Substitutions in an antibody Fv against a tetratricopeptide repeat protein

The target is a tetratricopeptide repeat protein from candidate-phyla bacteria: MGLVFLLLLATLACSQKKSAQDYFNEGAKCFEKGEFDRAIEFYNKGIAQAPGSAVGYNLLGMAYRFKFNQSGKKEWRDKEIESFKKSIELEPDFVPALVNLGATFYYSGDKKKAASYFKHALEVMPNHPEAEQLKKMIVEGSEE

The starting Fv, whose residues are marked HC (heavy chain) or LC (light chain) and numbered sequentially along each chain: VH: EVQLVQSGAEVKKPGESLKISCKGSGYIFTGQSIHWVRQAPGQRLEWMGSIFFELDVEAYNQKFKDRFVFSLDTSVSTAYLQISSLKAEDTAVYYCARLFNFAFVYWGQGTTVTVSS VL: DIQMTQSPSSVSASVGDRVTITCSASQGGKYVYNWYQQKPGKAPKLLIYHASILKSGVPSRFSGSGSGTDFTLTISSLQPEDFATYYCQYYTSNGDTFGGGTKLEIK

Predicted structure:
């Protein structure tokens, strides 16, 4: 005999959505463990809920950088650059993204373009704790 | 996982010198910079400066530029803090830390330095 | 020069209380604020970076918020293990990068 038709209201199941902050935190946990594909997945979910987050795009760019470091594939480098550029587009004076994108160009061999981003970072934050190394990199880009 | 292991506690007299080591191991997520942070008894944390591996560039907080020297030995993944002409006011705990994307994510356990007559 | 003010310098609270610590800079910018916890005799531990990103392993009762010149660290339900000194971090022209600290005492 079928006794029970007390159907659970499974409709309440996953109604509690994670916030953008929750996704960024989950992504950061994955990133810290070297699980960069999962970090990227979570960061993209966070960005989908908070598309104006310069911090989110900077986190995403860092994850793509580590994917590139693992494989050397140009596709990851392109996504890294795109992510940092989007972060800067959202917040033009966001020093972390300026320094990150500058570093990407510097280590990719475009020291002149790197110098432009480093100069911008130092205009916003002349007391940057790594200012002396950035100044040296700027000089190198001027001499190309 | 990144670890920073510092040399042991030091008891010194004024005028002496010392050299603190900070040996790194494990994965490094980004940049190769090591930062030094001082904490005198009962006081706040003070950033002393940094050294950057790739360019061998040192930057000092203006307060610490005279008697404090940072150095590296990359062959053994070790950073050093040398303090010369020790003064009683140098009594503190000295930490090394790695900066990753503007945050000190990894810290050494600290080296306690006591300078007294 | 950018000046940093961390307040309060100390706070005494009960288990279960909500605690808020503030860090303010004299000038705004797109600087990154970080929060550290330090227990007696231990190295500082990163809690929050980029104003709001929770470091892995840090309990979810910790949160950070704010922008511009004003940033907060909140503990939503204080636990006995949260007894510590808390530092914000902000970069200044003279190399000072840490606030003065907030000593949180339970009870």
């Amino acid at each position: 005999m079928g006794l029970v038709f007390l159907l659970l209201l499974a409709t309440l199941a996953c109604s509690q959505k994670k916030s953008a902050q929750d996704y960024f935190n989950e992504g950061a946990k994955c990133f810290e463990k070297g699980e960069f594909d999962r970090a990227i997945e979570f960061y993209n979910k966070g960005i989908a809920q908070a598309p104006g987050s310069a911090v989110g795009y900077n986190l995403l760019g860092m994850a793509y950088r580590f994917k590139f470091n693992q494989s050397g594939k140009k596709e990851w480098r392109d996504k890294e650059i795109e992510s940092f550029k989007k972060s800067i587009e959202l917040e033009p004076d966001f020093v972390p993204a300026l320094v990150n994108l500058g570093a990407t160009f510097y280590y990719s061999g475009d020291k002149k373009k790197a110098a432009s981003y480093f100069k911008h970072a130092l205009e916003v934050m002349p007391n940057h704790p790594e200012a002396e190394q950035l100044k040296k990199m700027i000089v190198e880009g001027s001499e190309e | 996982e990144v670890q920073l292991v510092q040399s042991g506690a030091e008891v010194k007299k004024p005028g002496e010198s010392l050299k603190i080591s900070c040996k790194g191991s494990g994965y490094i997520f980004t940049g190769q910079s090591i930062h030094w942070v001082r904490q005198a008894p009962g006081q706040r944390l003070e950033w002393m400066g940094s050294i950057f591996f790739e360019l061998d560039v040192e930057a000092y907080n203006q307060k610490f530029k005279d008697r404090f020297v940072f150095s590296l030995d990359t062959s053994v993944s070790t950073a050093y803090l040398q303090i010369s002409s020790l003064k009683a006011e140098d009594t503190a705990v000295y930490y090394c830390a790695r900066l990753f994307n503007f945050a000190f994510v990894y810290w050494g356990q600290g080296t306690t330095v006591t300078v007294s007559s | 020069d950018i000046q940093m003010t961390q307040s309060p310098s100390s706070v005494s609270a009960s288990v279960g209380d909500r605690v808020t610590i503030t860090c303010s800079a004299s000038q705004g910018g797109k600087y990154v604020y970080n929060w550290y916890q330090q227990k007696p005799g231990k190295a500082p531990k990163l809690l929050i970076y980029h104003a709001s990103i929770l470091k892995s392993g840090v309990p979810s009762r910790f949160s950070g918020s704010g922008s511009g010149t004003d940033f907060t660290l909140t503990i939503s339900s204080l636990q006995p293990e949260d007894f510590a000194t808390y530092y914000c971090q902000y970069y200044t022209s003279n190399g000072d990068t840490f606030g003065g600290g907030t000593k949180l005492e339970i009870k």

All structures and binding changes here are computed predictions, not laboratory measurements.

The first mutant changes HC Ser33 to His and LC Lys30 to Glu. The serine hydrogen-bonds to target Glu130, and the lysine lies against target Asp93. Gain, loss or no change?

Prediction: A large loss, with no reliable placement of the antibody. Histidine may crowd the serine's site, and glutamate may repel target Asp93, but their effects cannot be separated. The starting design remains the current lead.

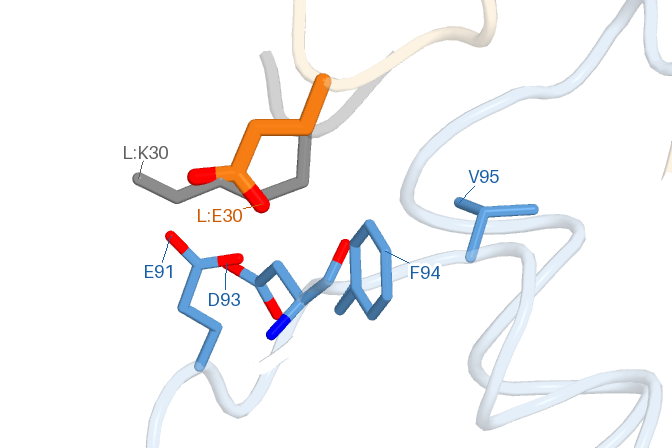
LC Lys30 to Glu near target Glu91, Asp93 and Phe94, with the old side chain gray, the new one orange and target residues blue. Dashes in these pictures mark polar contacts in a single prediction; some don't hold up in repeat predictions, and the text doesn't count them.

Next come HC Thr30 to Asp, HC Phe52 to His and HC Leu99 to Tyr. The threonine has no lasting contact, the phenylalanine meets target Gln133 and Met137, and the leucine meets target Glu130. Is it true that these substitutions would impair recognition?

Prediction: Not true; recognition improves, and this becomes the current lead. HC Asp30 stays unengaged, HC His52 keeps only target Gln133, and HC Tyr99 keeps Glu130. Elsewhere, HC His35 reaches target Pro129, LC His50 reaches Pro96, and LC Tyr31 hydrogen-bonds to the Asp93 backbone. More polar rings may suit these polar partners, though no substitution is isolated.

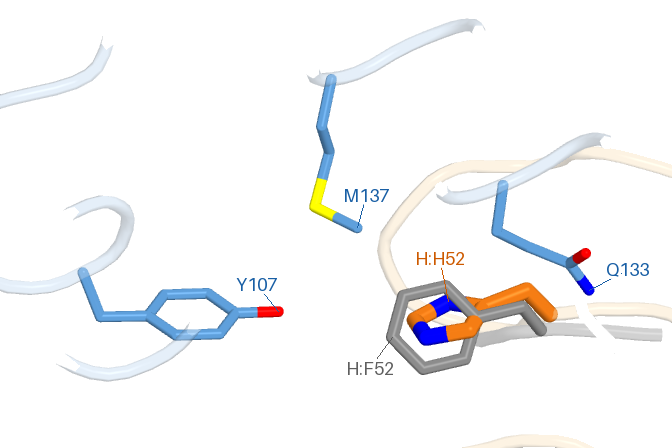
HC Phe52 to His beside target Tyr107, Gln133 and Met137.

HC Asp30, which has no regular partner, and HC Glu54, which grazes target Tyr107, both become Tyr. Does this help or harm binding?

Prediction: It harms binding greatly, and the lead stands. HC Tyr54 rests against target Tyr107 and LC Val32 gains Pro96, while HC Tyr30 finds no partner. These contacts do not explain the loss.

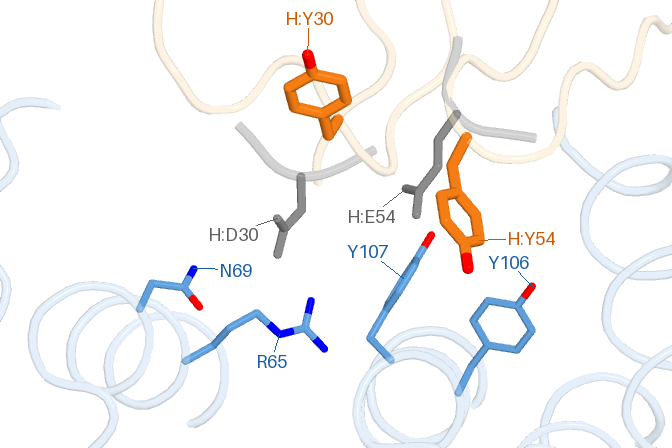
HC Glu54 to Tyr and HC Asp30 to Tyr near target Arg65, Asn69 and Tyr107.

HC Ser33, in CDR-H1, hydrogen-bonds to target Glu130. Gain, loss or no change from HC Ser33 to Leu alone?

Prediction: A large loss, so the serine stays. Leucine presses against target Glu130 and Gln133 without hydrogen-bonding, and the recently gained contacts of HC His35, LC Tyr31 and LC His50 disappear. This site probably needs a small polar side chain.

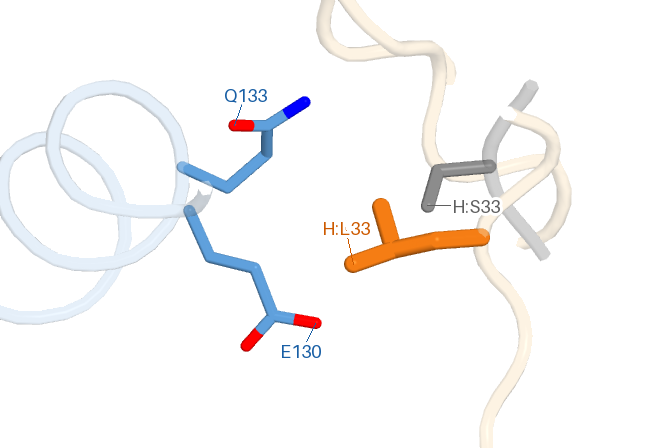
HC Ser33 to Leu beside target Glu130 and Gln133.

HC Asn101, in CDR-H3, only brushes target Met62 and Asn100. Suppose someone claims that HC Asn101 to Asp would impair recognition. Are they correct?

Prediction: No; recognition improves, giving a new lead. The aspartate hydrogen-bonds to target Asn100. HC Phe102 trades target Val99 for Met125, LC Val32 gains Pro96, and LC Tyr31 loses its bond to Asp93. A carboxylate is a strong hydrogen-bond acceptor and probably holds the target's amide better at almost the same size.

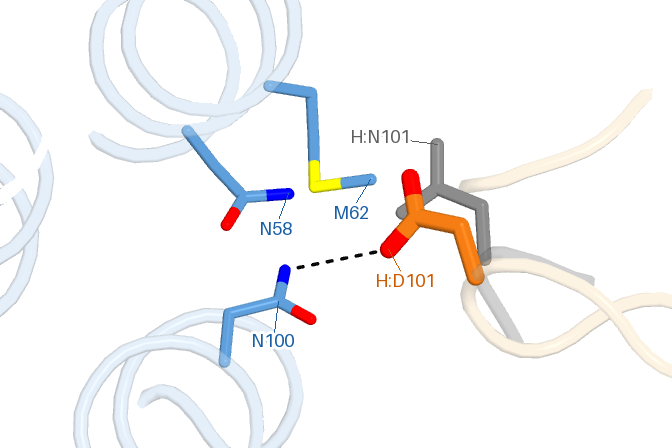
HC Asn101 to Asp among target Asn58, Met62 and Asn100.

HC Gly31 is at the edge of contact with target Tyr107. Does HC Gly31 to Arg help or harm?

Prediction: Neither, really, and the lead is unchanged. Arginine touches target Tyr107 just as lightly, so its length and charge apparently find little use.

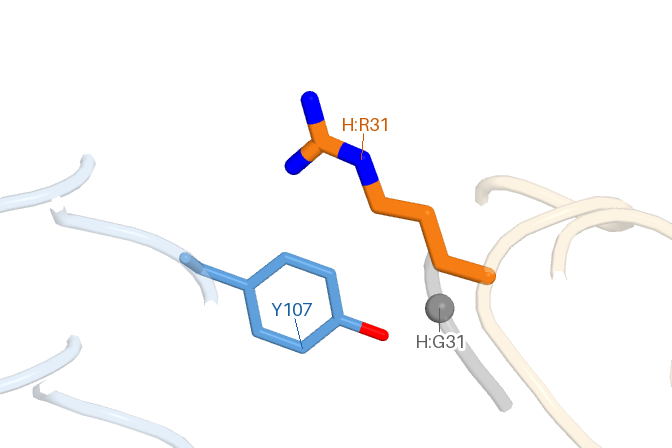
HC Gly31 to Arg near target Tyr107.

This mutant returns HC His52 to Phe and HC Asp101 to Asn, and adds LC Tyr91 to Ala. The old residues respectively touch target Gln133, bond to Asn100, and cover Met125 and Pro129. Gain, loss or no change?

Prediction: Loss; the lead is kept. HC Phe52 still touches target Gln133, HC Asn101 meets Met62 but drops the Asn100 bond, and LC Ala91 retains only Met125. HC Phe29 and HC Phe100 also lose target Phe66 and Phe31, respectively. Undoing the helpful aspartate probably contributes, though the other substitutions may too.

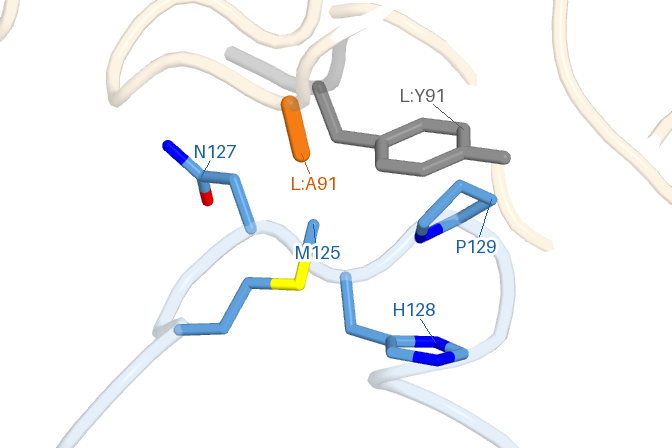
LC Tyr91 to Ala beside target Met125, His128 and Pro129.

HC Phe102 nestles among target Val95, Pro96, Met125 and His128, while LC Thr92 skims target Asn127. True or false: HC Phe102 to Gly with LC Thr92 to Asn would impair recognition.

Prediction: False; recognition improves, and this mutant takes the lead. Glycine gives up the ring's contacts, but LC Asn92 makes a backbone hydrogen bond with target Asn127, HC His35 bonds to Glu130, and HC Tyr99 reaches His128. Removing the ring may let this target loop settle closer, although the credit belongs to the pair.

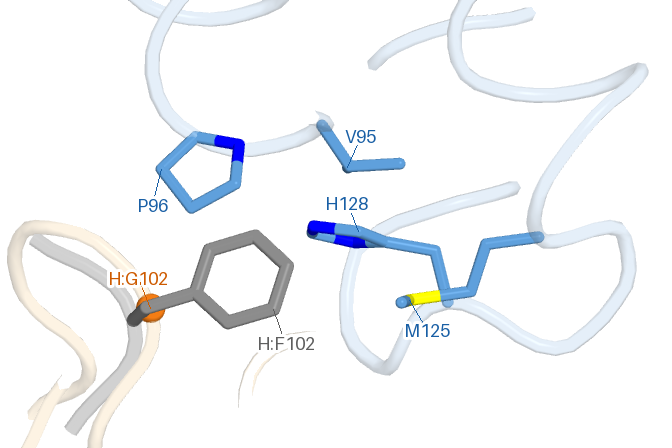
HC Phe102 to Gly beside target Val95, Pro96, Met125 and His128.

Now take LC Val32 to Thr, LC Ser52 to Ala, LC Lys55 to Arg and LC Tyr91 to His. On the target, the valine touches Pro96, the serine hydrogen-bonds to Gln21, the lysine forms a salt bridge with Glu32, and the tyrosine covers Met125 and Pro129. Do these help or harm?

Prediction: They help, and all four enter the current lead. LC Thr32 merely grazes target Met125, LC Ala52 keeps only a backbone bond to Gln21, LC Arg55 preserves the salt bridge, and LC His91 keeps Met125. Meanwhile HC Tyr27 hydrogen-bonds to target Asn69, and HC Gly31 makes a backbone bond with Tyr107. Since the altered positions mostly shed contacts, the benefit may come from a shift in how the whole Fv sits.

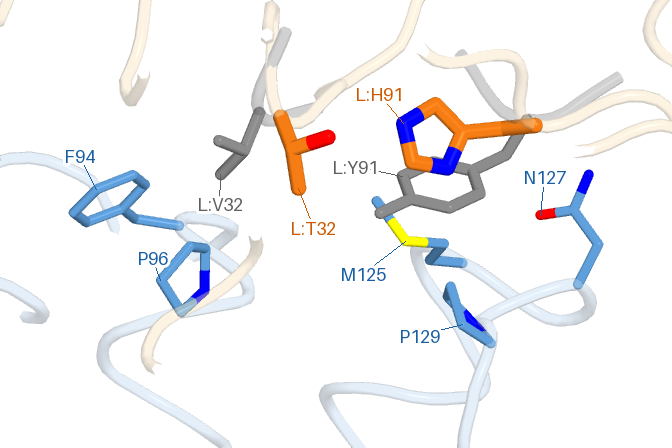
LC Tyr91 to His and LC Val32 to Thr near target Pro96, Met125 and Pro129.

HC Leu55 lies along target Gln133, Lys136 and Met137, LC His91 touches Met125, and LC Asn92 has its backbone bond with Asn127. Gain, loss or no change from HC Leu55 to Phe, LC His91 to Trp and LC Asn92 to Gly?

Prediction: A large loss, leaving the lead in place. HC Phe55 exchanges target Lys136 for Tyr106, LC Trp91 adds Pro129, and LC Gly92 loses the bond. HC Tyr27 and HC Gly31 lose their bonds too. The larger rings may push the Fv out of position.

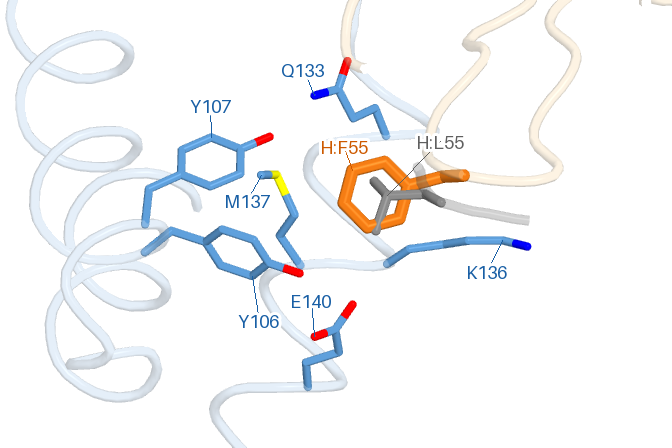
HC Leu55 to Phe among target Tyr106, Gln133, Lys136 and Met137.

In CDR-L2, LC Ile53 sits against target Val55 and Leu59, and LC Leu54 touches target Asn25 and makes a backbone bond with it. Would LC Ile53 to Leu with LC Leu54 to Asn impair recognition?

Prediction: Yes, so neither is kept. LC Leu53 swaps target Val55 for Phe24, LC Asn54 only brushes Gln21 and Asn25, and the HC Tyr27 and HC Gly31 bonds vanish. The original shapes probably seat this loop better against the target's helices.

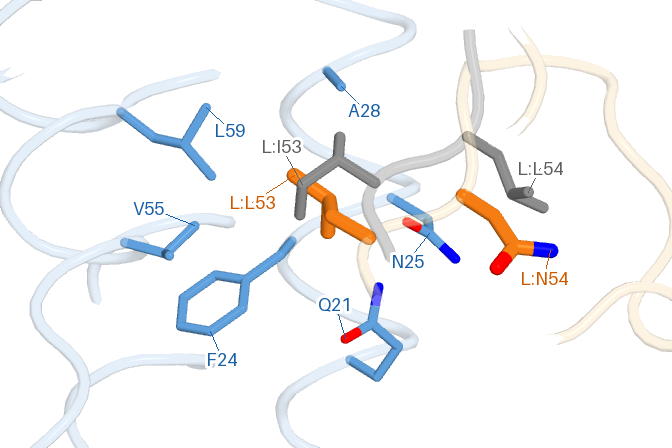
LC Ile53 to Leu and LC Leu54 to Asn near target Phe24, Asn25, Val55 and Leu59.

Consider HC His35 to Arg, HC Leu55 to Phe, HC Asp56 to Ser and LC Ile53 to Leu. The histidine touches target Pro129 and bonds to Glu130, the leucine meets Gln133, Lys136 and Met137, the aspartate is unengaged, and the isoleucine meets Val55 and Leu59. Help or harm?

Prediction: Great harm, and the lead stands. No dependable complex emerges, so contacts cannot locate the cause. Arginine could pair with target Glu130 but may be too long for the histidine's space.

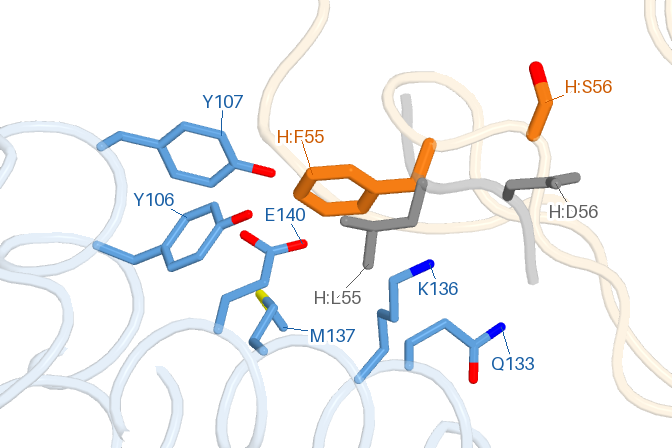
HC Leu55 to Phe and HC Asp56 to Ser, overlaid on the lead's pose near target Gln133, Lys136 and Met137.

HC Phe100, in CDR-H3, fits against target Phe31, Met62 and Phe66. Gain, loss or no change from HC Phe100 to Asn?

Prediction: Loss, so phenylalanine stays. Asparagine holds none of these partners, and the HC Tyr27 and HC Gly31 bonds go, although HC Leu55 gains a backbone bond with target Lys136. A short polar amide is probably a poor cover for this hydrophobic patch.

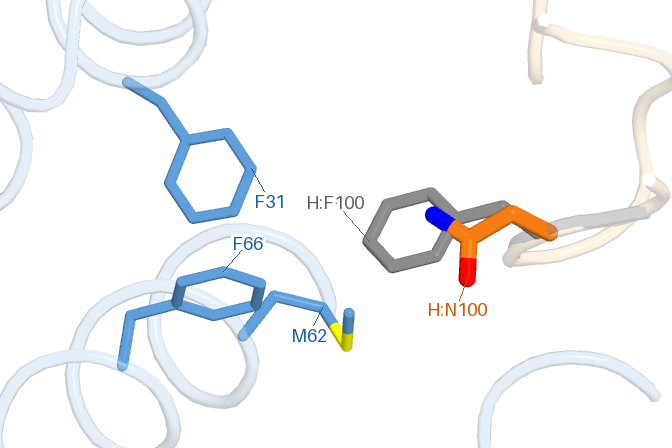
HC Phe100 to Asn facing target Phe31, Met62 and Phe66.

In the current lead, HC Ser33 hydrogen-bonds to target Gln133, and LC Ile53 covers target Val55 and Leu59. Is it true that HC Ser33 to Leu with LC Ile53 to Thr would impair recognition?

Prediction: True, and severely; the lead is retained. The mutant has no trustworthy binding position. Leucine was already damaging alone, and the smaller, polar threonine may also fit its hydrophobic partners poorly.

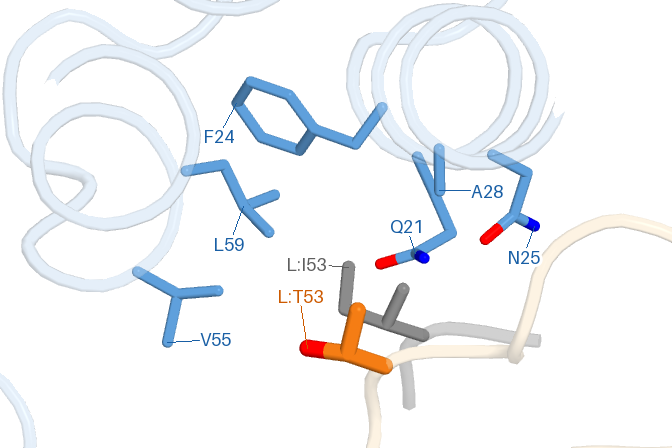
LC Ile53 to Thr, overlaid on the lead's pose near target Phe24, Val55 and Leu59.

Another mutant combines HC Gly31 to Ser, HC Leu55 to Phe and LC His91 to Trp. The glycine has a backbone bond with target Tyr107, the leucine meets Gln133, Lys136 and Met137, and the histidine meets Met125. Does this help or harm?

Prediction: It harms greatly and is not adopted. HC Ser31 loses target Tyr107, HC Phe55 again trades Lys136 for Tyr106, and LC Trp91 adds Pro129. New contacts, including a salt bridge from LC Lys30 to target Asp93, come with lost bonds at HC Tyr27 and HC Ser33. The recurring pair of larger rings is suspect, but neither is tested alone.

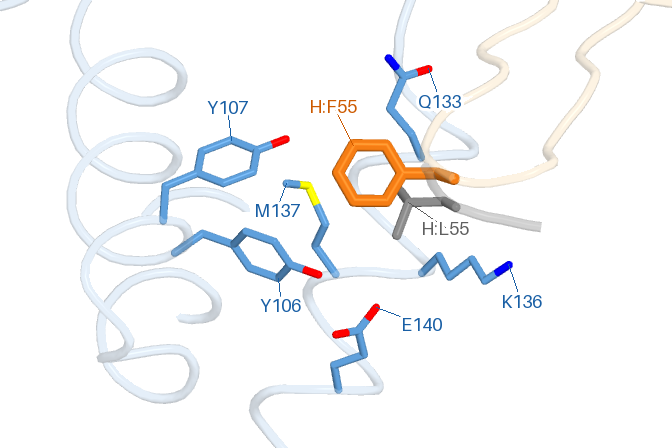
HC Leu55 to Phe beside target Tyr106, Gln133, Lys136 and Met137.

The framework residue LC Tyr49 lightly touches target Ala28 and Leu59. Gain, loss or no change from LC Tyr49 to Trp?

Prediction: Loss, and tyrosine stays. Tryptophan makes no lasting contact, and HC Tyr27 lets go of target Asn69. The wider ring may disturb how the Fv sits, though the local contacts explain little.

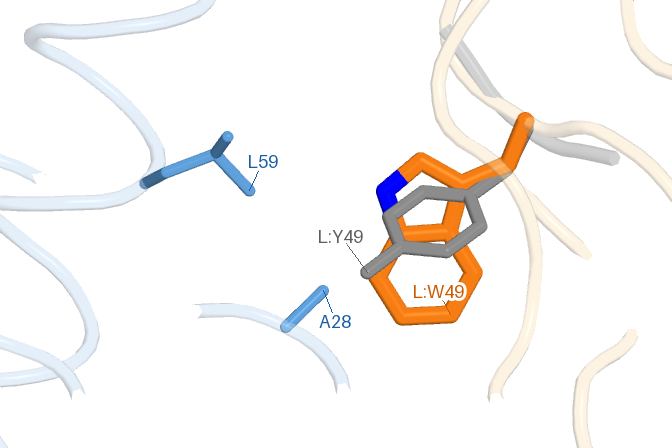
LC Tyr49 to Trp near target Ala28 and Leu59.

HC Asp30 now rests against target Tyr107, and HC Ser33 bonds to target Gln133. True or false: HC Asp30 to Gln with HC Ser33 to Arg would impair recognition.

Prediction: True, by a wide margin, so the lead holds. HC Gln30 loses its partner, and HC Arg33 lies against target Glu130 and Gln133 without a salt bridge or hydrogen bond. HC Tyr27 loses target Asn69, and HC Leu55 loses Lys136. Excess bulk in place of the serine is again a plausible cause.

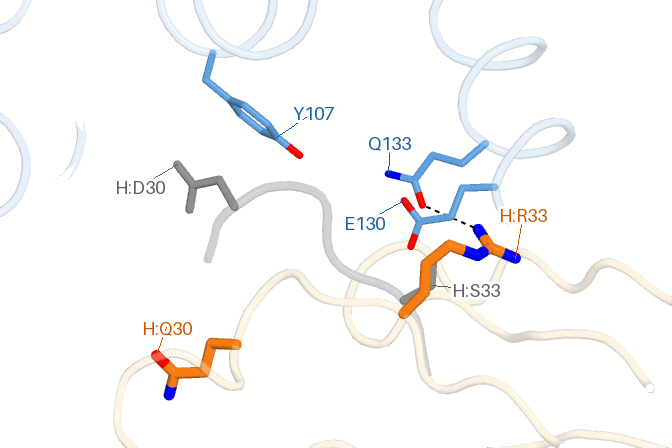
HC Ser33 to Arg and HC Asp30 to Gln near target Tyr107, Glu130 and Gln133.

The best design overall carries HC Asp30, HC His52, HC Tyr99, HC Asp101 and HC Gly102, with LC Thr32, LC Ala52, LC Arg55, LC His91 and LC Asn92. It has a confidently modelled interface and is predicted to bind far better than the start: VH: EVQLVQSGAEVKKPGESLKISCKGSGYIFDGQSIHWVRQAPGQRLEWMGSIHFELDVEAYNQKFKDRFVFSLDTSVSTAYLQISSLKAEDTAVYYCARYFDGAFVYWGQGTTVTVSS VL: DIQMTQSPSSVSASVGDRVTITCSASQGGKYTYNWYQQKPGKAPKLLIYHAAILRSGVPSRFSGSGSGTDFTLTISSLQPEDFATYYCQYHNSNGDTFGGGTKLEIK

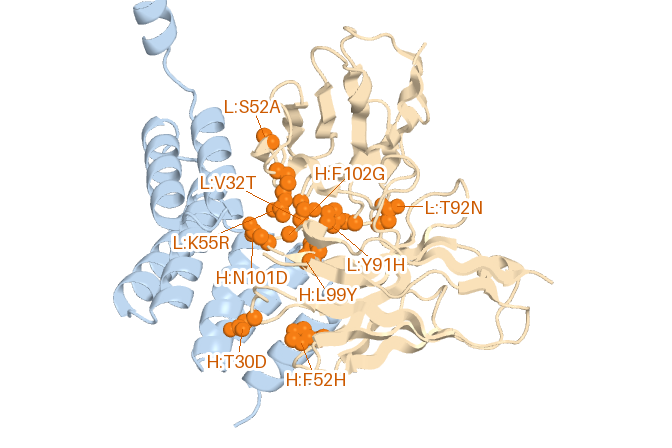
The whole final complex, with the target pale blue, the binder pale orange and side chains that differ from the start as orange spheres.

The predictions favor polar, modestly sized partners around target Glu130 and Gln133. HC Ser33 and HC His35 supply hydrogen bonds there, flanked by HC His52 and HC Tyr99. Target Asn58 and Asn100 suit a short carboxylate, HC Asp101, the only improvement isolated by a single substitution. Target Glu32 pairs with a positive side chain at LC position 55.

The modelled hydrophobic contacts favor an aromatic ring at HC Phe100 for target Phe31, Met62 and Phe66, and branched aliphatic side chains at LC Ile53 for Val55 and Leu59 and at HC Leu55 for Met137 and its neighbors. Backbone bonds from LC Leu54, LC Asn92 and HC Gly31, and the bond from HC Tyr27 to target Asn69, accompany the best fit.

Above all, the predictions argue against enlarging HC Ser33. They also disfavor asparagine at HC position 100, tryptophan at LC position 49 and, less certainly, larger rings at HC position 55 and LC position 91. Extra bulk is no guarantee of better predicted binding to this target, and one improved mutant gives up the well-nestled ring of HC Phe102 altogether.